# Side-chain recognition between a minibinder and a plasmid stabilization system protein

The target, a plasmid stabilization system protein from Planctomycetia (possibly one domain of it): MSFRLNVTNRARDDITRNASWWAENHSLDEALTWYDSVYDQLNELLAFPESHGLAAENDAFPYELREKLVGGKKRTYRAIFTIEGAEIRVLTIRRAAQRAITPDDA

The starting design, a 75-residue minibinder: KKKKKKKKKKKKLKKKFKKLLKEAKKLLEENDDDDEEAEYIRRAAKFGSGLLRLGNFDGLKKVIQVLENYIQKRQ

Here is the predicted structure of the unmutated complex.
């Protein structure tokens, strides 16, 4: 419980944008369920943030990047985050098929 | 003409959402935090605020409907 979670504006916008896909392609109820589940899954980082593996982009960044799979089996997303001291900073939420992020993206 | 009508629709939706959000928040303050419907409405309100920020008015219409239904049930 020594960590605090910082979901950046970029990551929050990514979550909302992806939830709107659920609303458009399924239903508002499913979109809200997905939306809530993603935030719950991000909060799970508070327990053991270093148990999550390094992101594929890690070597391109000047700091350590990690990833957690979120969303669910139907449509899986990568929550890309870094740990700085007691802060867990979620930089972005991306689909697995999206291009690798770069430091300029973060 | 088309552009002006579309811009007026978006402004009207934004105003309606903000009004409904204020009314819904007022009702939510009167309810038990363990109420499943109240929690659903809190999540819808948060999502709607995000949609407005992104300018996703198609999605915002869906949230507006949910908030309207909640408020109507309480009156």
């Amino acid at each position: 419980m020594s960590f605090r979670l910082n979901v950046t504006n970029r990551a929050r916008d990514d979550i909302t944008r992806n939830a709107s896909w659920w609303a458009e392609n399924h239903s508002l109820d499913e979109a809200l369920t997905w939306y809530d589940s993603v935030y719950d899954q991000l909060n799970e980082l508070l327990a053991f943030p270093e148990s999550h593996g390094l992101a594929a982009e890690n070597d391109a960044f000047p700091y350590e990047l990690r990833e957690k799979l979120v969303g669910g089996k139907k449509r899986t997303y990568r929550a890309i985050f870094t740990i700085e001291g007691a802060e867990i900073r979620v930089l972005t939420i991306r689909r697995a098929a999206q291009r690798a992020i770069t430091p300029d993206d973060a | 003409k088309k552009k002006k009508k579309k811009k007026k629709k978006k402004k009207k939706l934004k105003k309606k959402f903000k009004k409904l959000l204020k009314e819904a928040k007022k009702l939510l303050e009167e309810n038990d935090d363990d109420d499943e419907e109240a929690e659903y409405i809190r999540r819808a309100a948060k999502f709607g605020s995000g949609l407005l920020r992104l300018g996703n008015f198609d999605g915002l219409k869906k949230v507006i409907q949910v908030l309207e239904n909640y408020i109507q049930k309480r009156q």

The site lay on the target's helices, between D13 and D36. It combined nonpolar side chains (A19, A23, L28, L32), the aromatic Y35, small polar groups (T16, S20) and acids (D13, E24, D29, D36). The binder faced it with its second and third helices and the loop between them. All structures and binding outcomes described here were computed, and none was measured. Each mutant carried one replacement in the binder and was compared with the running best, initially the starting design.

## 1. V63→L

Binder V63, in helix 3, only grazed target L28. Leucine was predicted to leave binding essentially unchanged, and was not retained. It packed against L28, but the closer nonpolar contact brought no evident benefit.

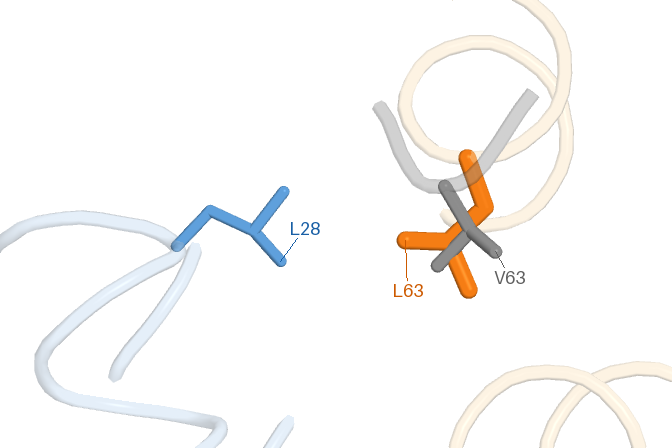
V63→L beside target L28, with the old side chain gray, the new one orange and target residues blue. Each close-up shows one of several predicted models, with close polar atoms joined by dashes; only those that persist from model to model count as bonds in the text.

## 2. L51→A

In helix 2, binder L51 rested on target T16. Shortening it to alanine was predicted to impair binding. A51 scarcely reached T16, and although binder N56 gained packing on target S20, binder D58 approached the like-charged target E24. Lost nonpolar coverage probably contributed.

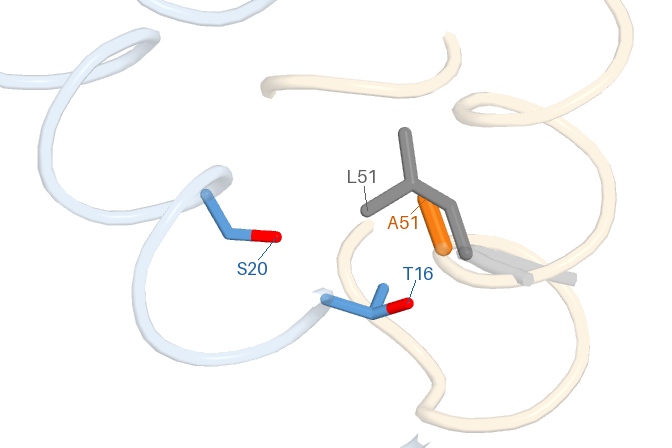
L51→A with target T16 and S20.

## 3. R53→K

Binder R53, also in helix 2, formed a salt bridge with target D13. With lysine, predicted binding was about the same, and the running best stood. K53 preserved the bridge, suggesting that either positive group could serve.

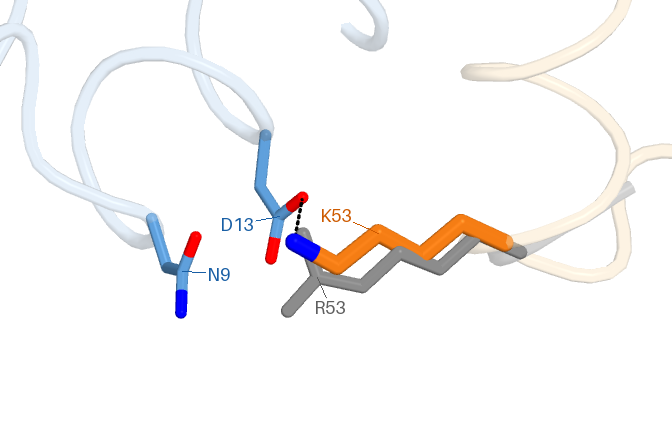
R53→K with target N9 and D13.

## 4. L51→M

Methionine replaced the binder leucine that lay against target T16. The mutant was predicted to impair binding severely. M51 packed on target S20 instead, binder F47 lost its packing on T16 and S20, and binder D58 neared target E24. The longer, unbranched chain apparently disturbed its neighbors' fit.

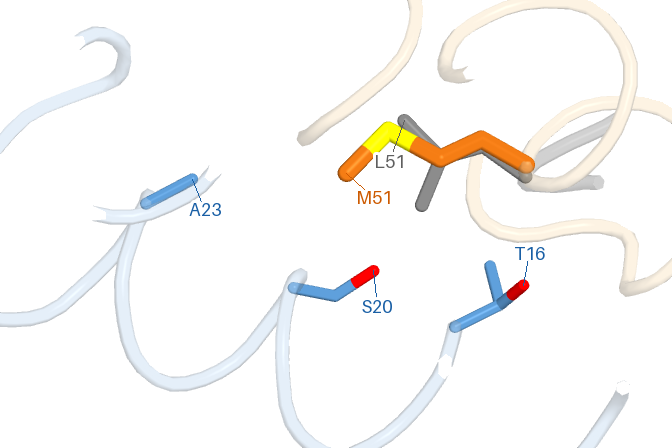
L51→M with target T16, S20 and A23.

## 5. R53→E

This replacement reversed the charge of the binder residue paired with target D13. It was predicted to impair binding. E53 made no stable contact with the target, as might be expected of an acid facing another acid. Farther away, binder R43 lost its salt bridge to target D36, and binder K62 its hydrogen bond to the backbone of target A23.

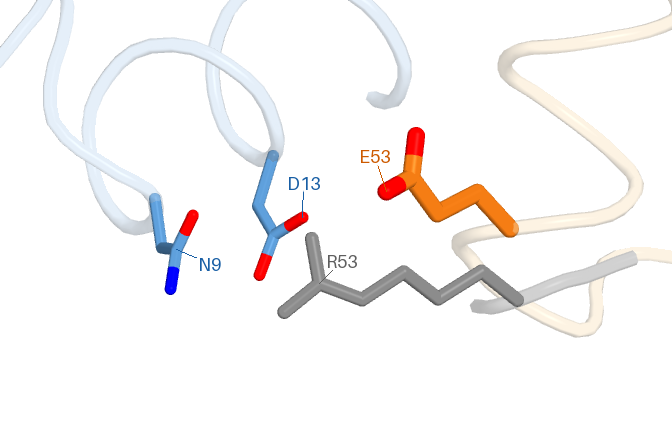
R53→E with target N9 and D13.

## 6. G59→A

Binder G59, in helix 3, had no persistent contact with the target. Alanine was predicted to improve binding, and this mutant became the running best. Its methyl group lightly touched target S20 and E24, while binder F47 gained packing on target A31 and binder N56 a hydrogen bond to E24. Alanine favors helices more than glycine does, so it may also have steadied this segment.

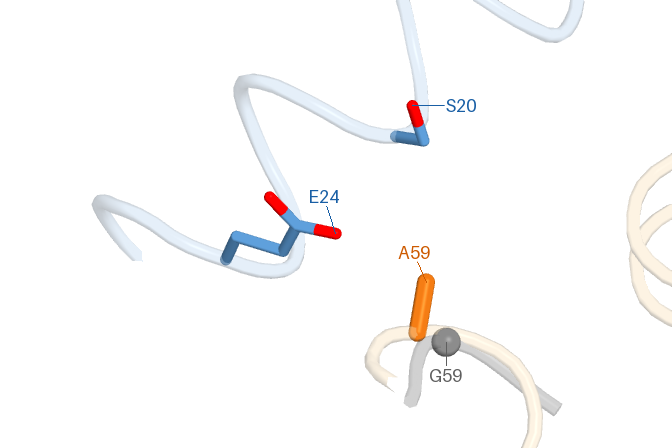
G59→A with target S20 and E24.

## 7. G50→L

Binder G50, in helix 2, just brushed target T16. Introducing leucine was predicted to improve binding, and it joined A59 in the running best.

L50 packed against target Y35, whose ring offers a broad surface to a nonpolar side chain. Binder D58 and A59 gained packing on target E24 and S20, respectively, while binder F47 gave up target A31 and Y35, and binder L51 gave up T16. Filling the space beside glycine probably outweighed those losses.

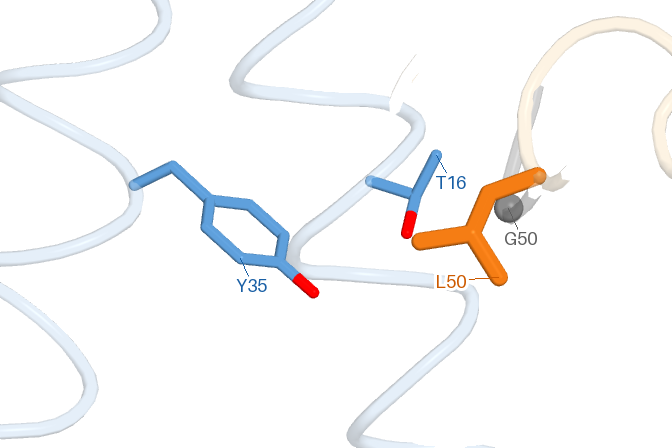
G50→L with target T16 and Y35.

## 8. F47→T

Binder F47, in helix 2, lay against target A19, L28 and L32. Threonine was predicted to impair binding greatly. No reliable bound arrangement emerged, plausibly because a small, partly polar side chain could not cover this hydrophobic patch.

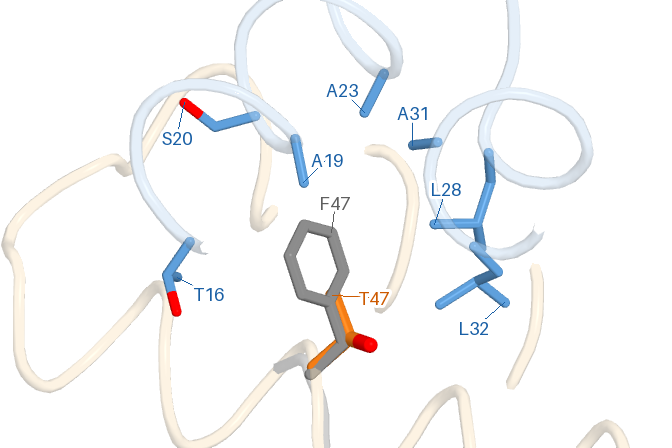
F47→T, laid onto the earlier design's pose, with target residues including A19, L28 and L32.

## 9. V63→I

In the running best, binder V63 now packed on target L28. Isoleucine was predicted to impair binding sharply. It still met L28, while binder A59 lost its packing on target S20. These contacts did not explain so large a penalty, particularly as leucine had been tolerated in the starting design.

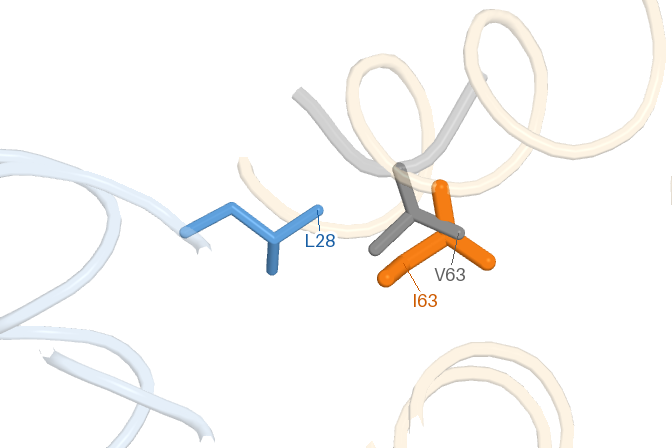
V63→I with target L28.

## 10. L54→E

Binder L54, in helix 2, packed against target D13 and T16. A large impairment of binding was predicted for glutamate. E54 kept the T16 contact but placed a negative charge near D13, a likely source of repulsion. Binder F47 regained target A31, and binder A59 lost target S20.

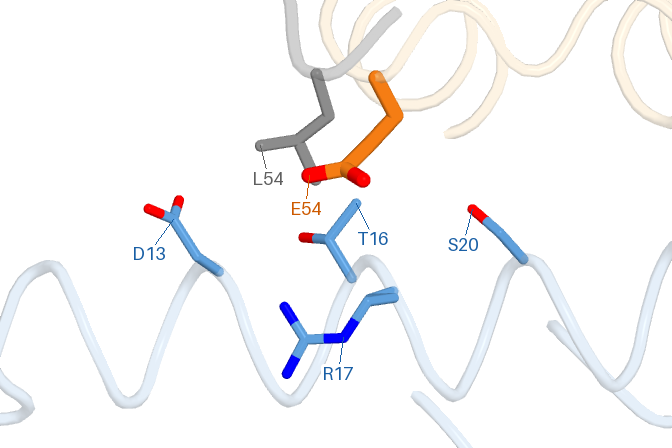
L54→E with target D13, T16, R17 and S20.

## 11. Y40→P

Binder Y40, in helix 2, packed on target D29 and L32 and hydrogen-bonded to D29. Proline was predicted to impair binding drastically. The mutant's placement on the target was uncertain. Proline removes both ring and hydroxyl and can distort a helix, and either effect could have been responsible.

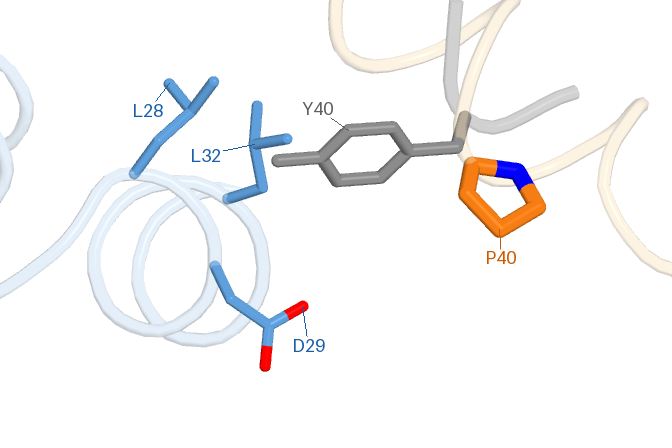
Y40→P with target L28, D29 and L32.

## 12. A44→V

Binder A44, in helix 2, made only glancing contact with target L28 and L32. Enlarging it to valine was predicted to impair binding severely. V44 packed on L28, but binder L50 lost target Y35. The added bulk may have shifted the helix, so a light contact need not signal spare room.

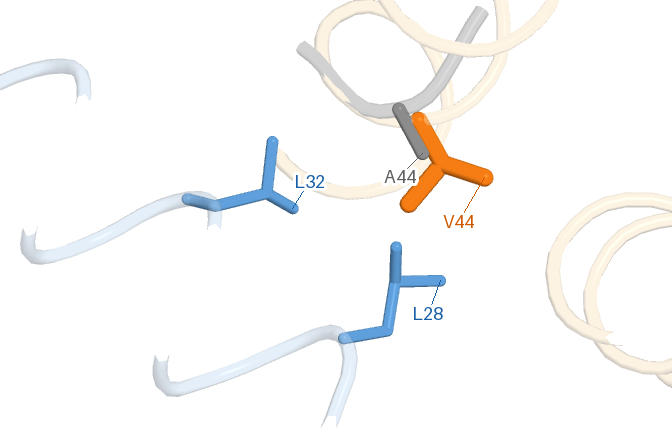
A44→V with target L28 and L32.

## 13. L50→M

Methionine took the place of the binder leucine resting on target Y35. The replacement was predicted to impair binding. M50 packed on target T16 instead, and binder D58 lost its packing on target E24. Leucine's branched shape seemed better suited to holding the tyrosine contact.

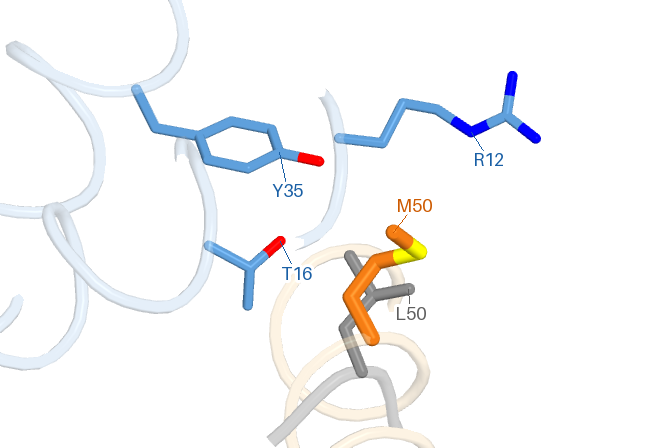
L50→M with target R12, T16 and Y35.

## 14. L54→F

Binder L54, lying against target D13 and T16, was exchanged for phenylalanine. This was predicted to impair binding heavily. Despite its size, F54 merely skimmed D13 and no longer packed on T16. Together with the glutamate mutant, it suggested that both shape and charge mattered here.

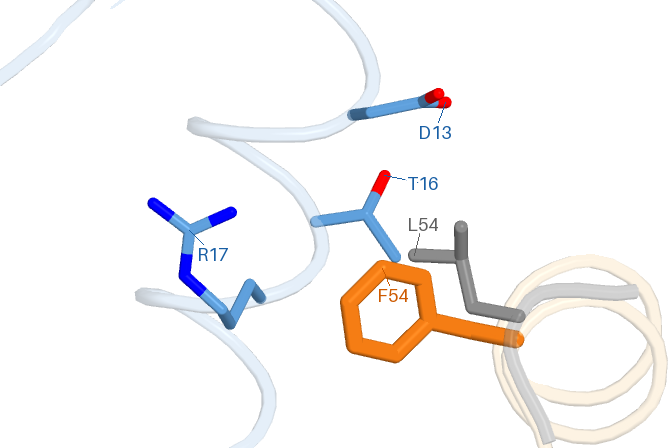
L54→F with target D13, T16 and R17.

## 15. A44→E

Glutamate replaced the binder alanine that sat lightly against target L28 and L32. Binding was predicted to be greatly impaired, and no dependable model of the complex resulted. Like valine, glutamate probably crowded the position, with the further cost of a charge beside two leucines.

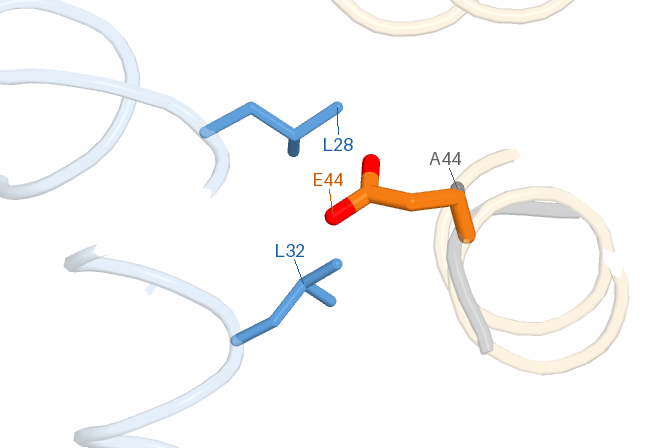
A44→E, laid onto the earlier design's pose, with target L28 and L32.

## 16. F47→S

Serine was substituted for the binder ring that covered target A19, L28 and L32. The prediction was a severe impairment of binding. As with threonine, no convincing bound position was found, consistent with a need for substantial nonpolar surface.

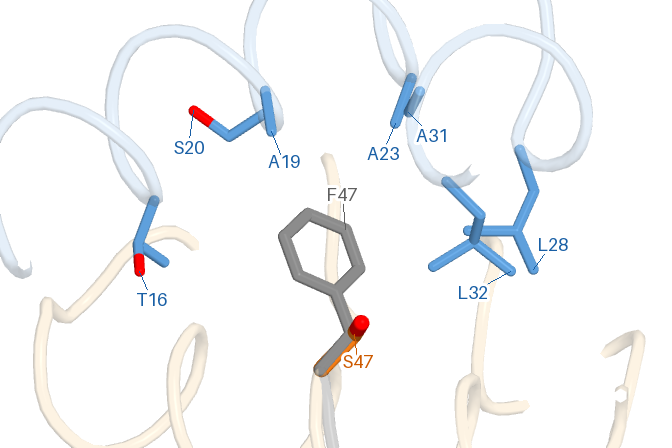
F47→S, laid onto the earlier design's pose, with target residues including A19, L28 and L32.

## 17. F47→W

The same binder phenylalanine, set against target A19, L28 and L32, became tryptophan. This replacement was predicted to impair binding profoundly, and the docking of the mutant remained unresolved. Since smaller and larger side chains had both failed, the patch appeared closely matched to a single phenyl ring.

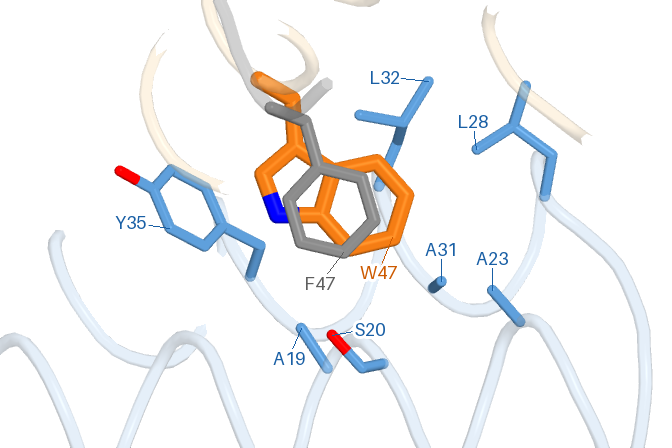
F47→W with target residues including A19, L28, L32 and Y35.

## 18. R43→K

Binder R43, in helix 2, formed a salt bridge with target D36, packed on target L32 and hydrogen-bonded to its backbone. Lysine was predicted to impair binding. K43 kept the bridge and packed on D36 but lost both L32 interactions. Binder F47 and L50 gained contacts, whereas binder L54 and A59 lost some. Arginine's broad guanidinium group probably mattered because it could engage two partners at once.

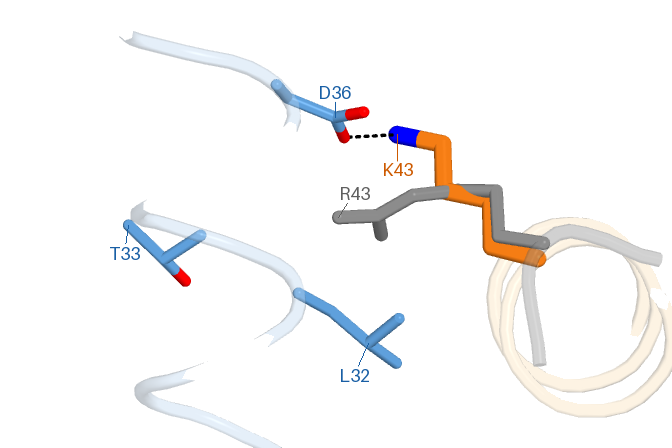
R43→K with target L32, T33 and D36.

## 19. N56→Q

Binder N56, in the loop, hydrogen-bonded to target S20 and E24. Glutamine was predicted to improve binding and was carried forward. Q56 gave up the E24 bond, kept the one to S20 and also packed against that serine, while binder L54 gained packing on target R17. The extra methylene may have let the amide bond from a snugger position.

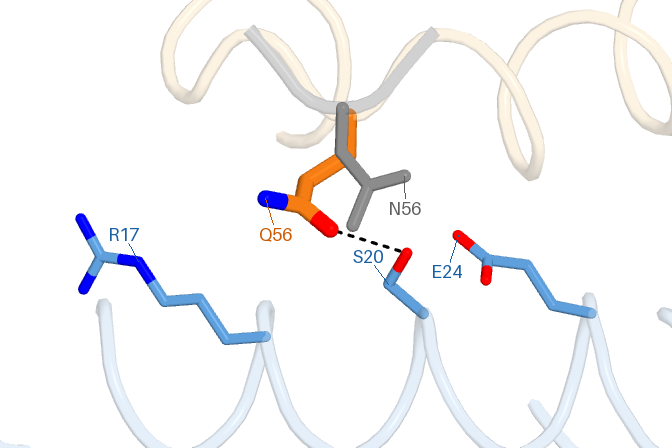
N56→Q with target R17, S20 and E24.

## The resulting design and the target's preferences

The best design overall combined G59→A, G50→L and N56→Q. It was predicted to bind far better than the starting design, with a confidently modelled interface.

Its sequence: KKKKKKKKKKKKLKKKFKKLLKEAKKLLEENDDDDEEAEYIRRAAKFGSLLLRLGQFDALKKVIQVLENYIQKRQ

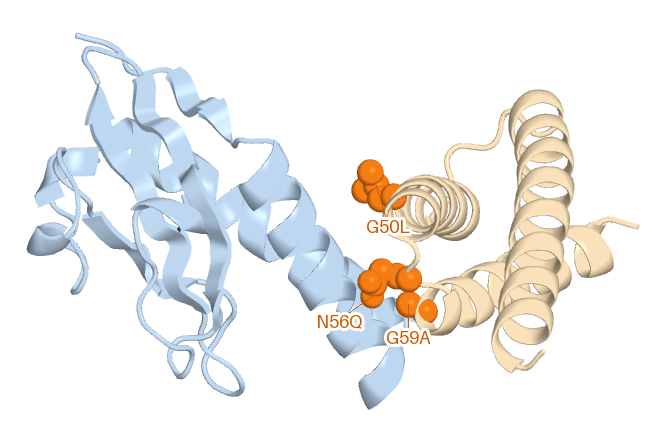
The whole final complex, with the target pale blue, the binder pale orange and side chains that differ from the start as orange spheres.

The predictions favored a closely fitted nonpolar core on binder helix 2: phenylalanine at 47 against target A19, L28 and L32, with a small alanine at 44. Leucines were preferred at binder 50, against target Y35; at 51, finally against target S20; and at 54, against target D13, T16 and R17. In helix 3, alanine at 59 suited target S20, and valine at 63 sufficed for target L28.

Around this core, the predictions favored binder Y40 beside target D29 and L32, R43 linking target D36 to the L32 backbone, a positive residue at 53 near target D13, and Q56 on target S20. They disfavored acids at binder 44, 53 and 54, proline at 40, isoleucine at 63, and substitutes of a different size or shape for the core phenylalanine, A44 and the leucines, even when those substitutes were hydrophobic.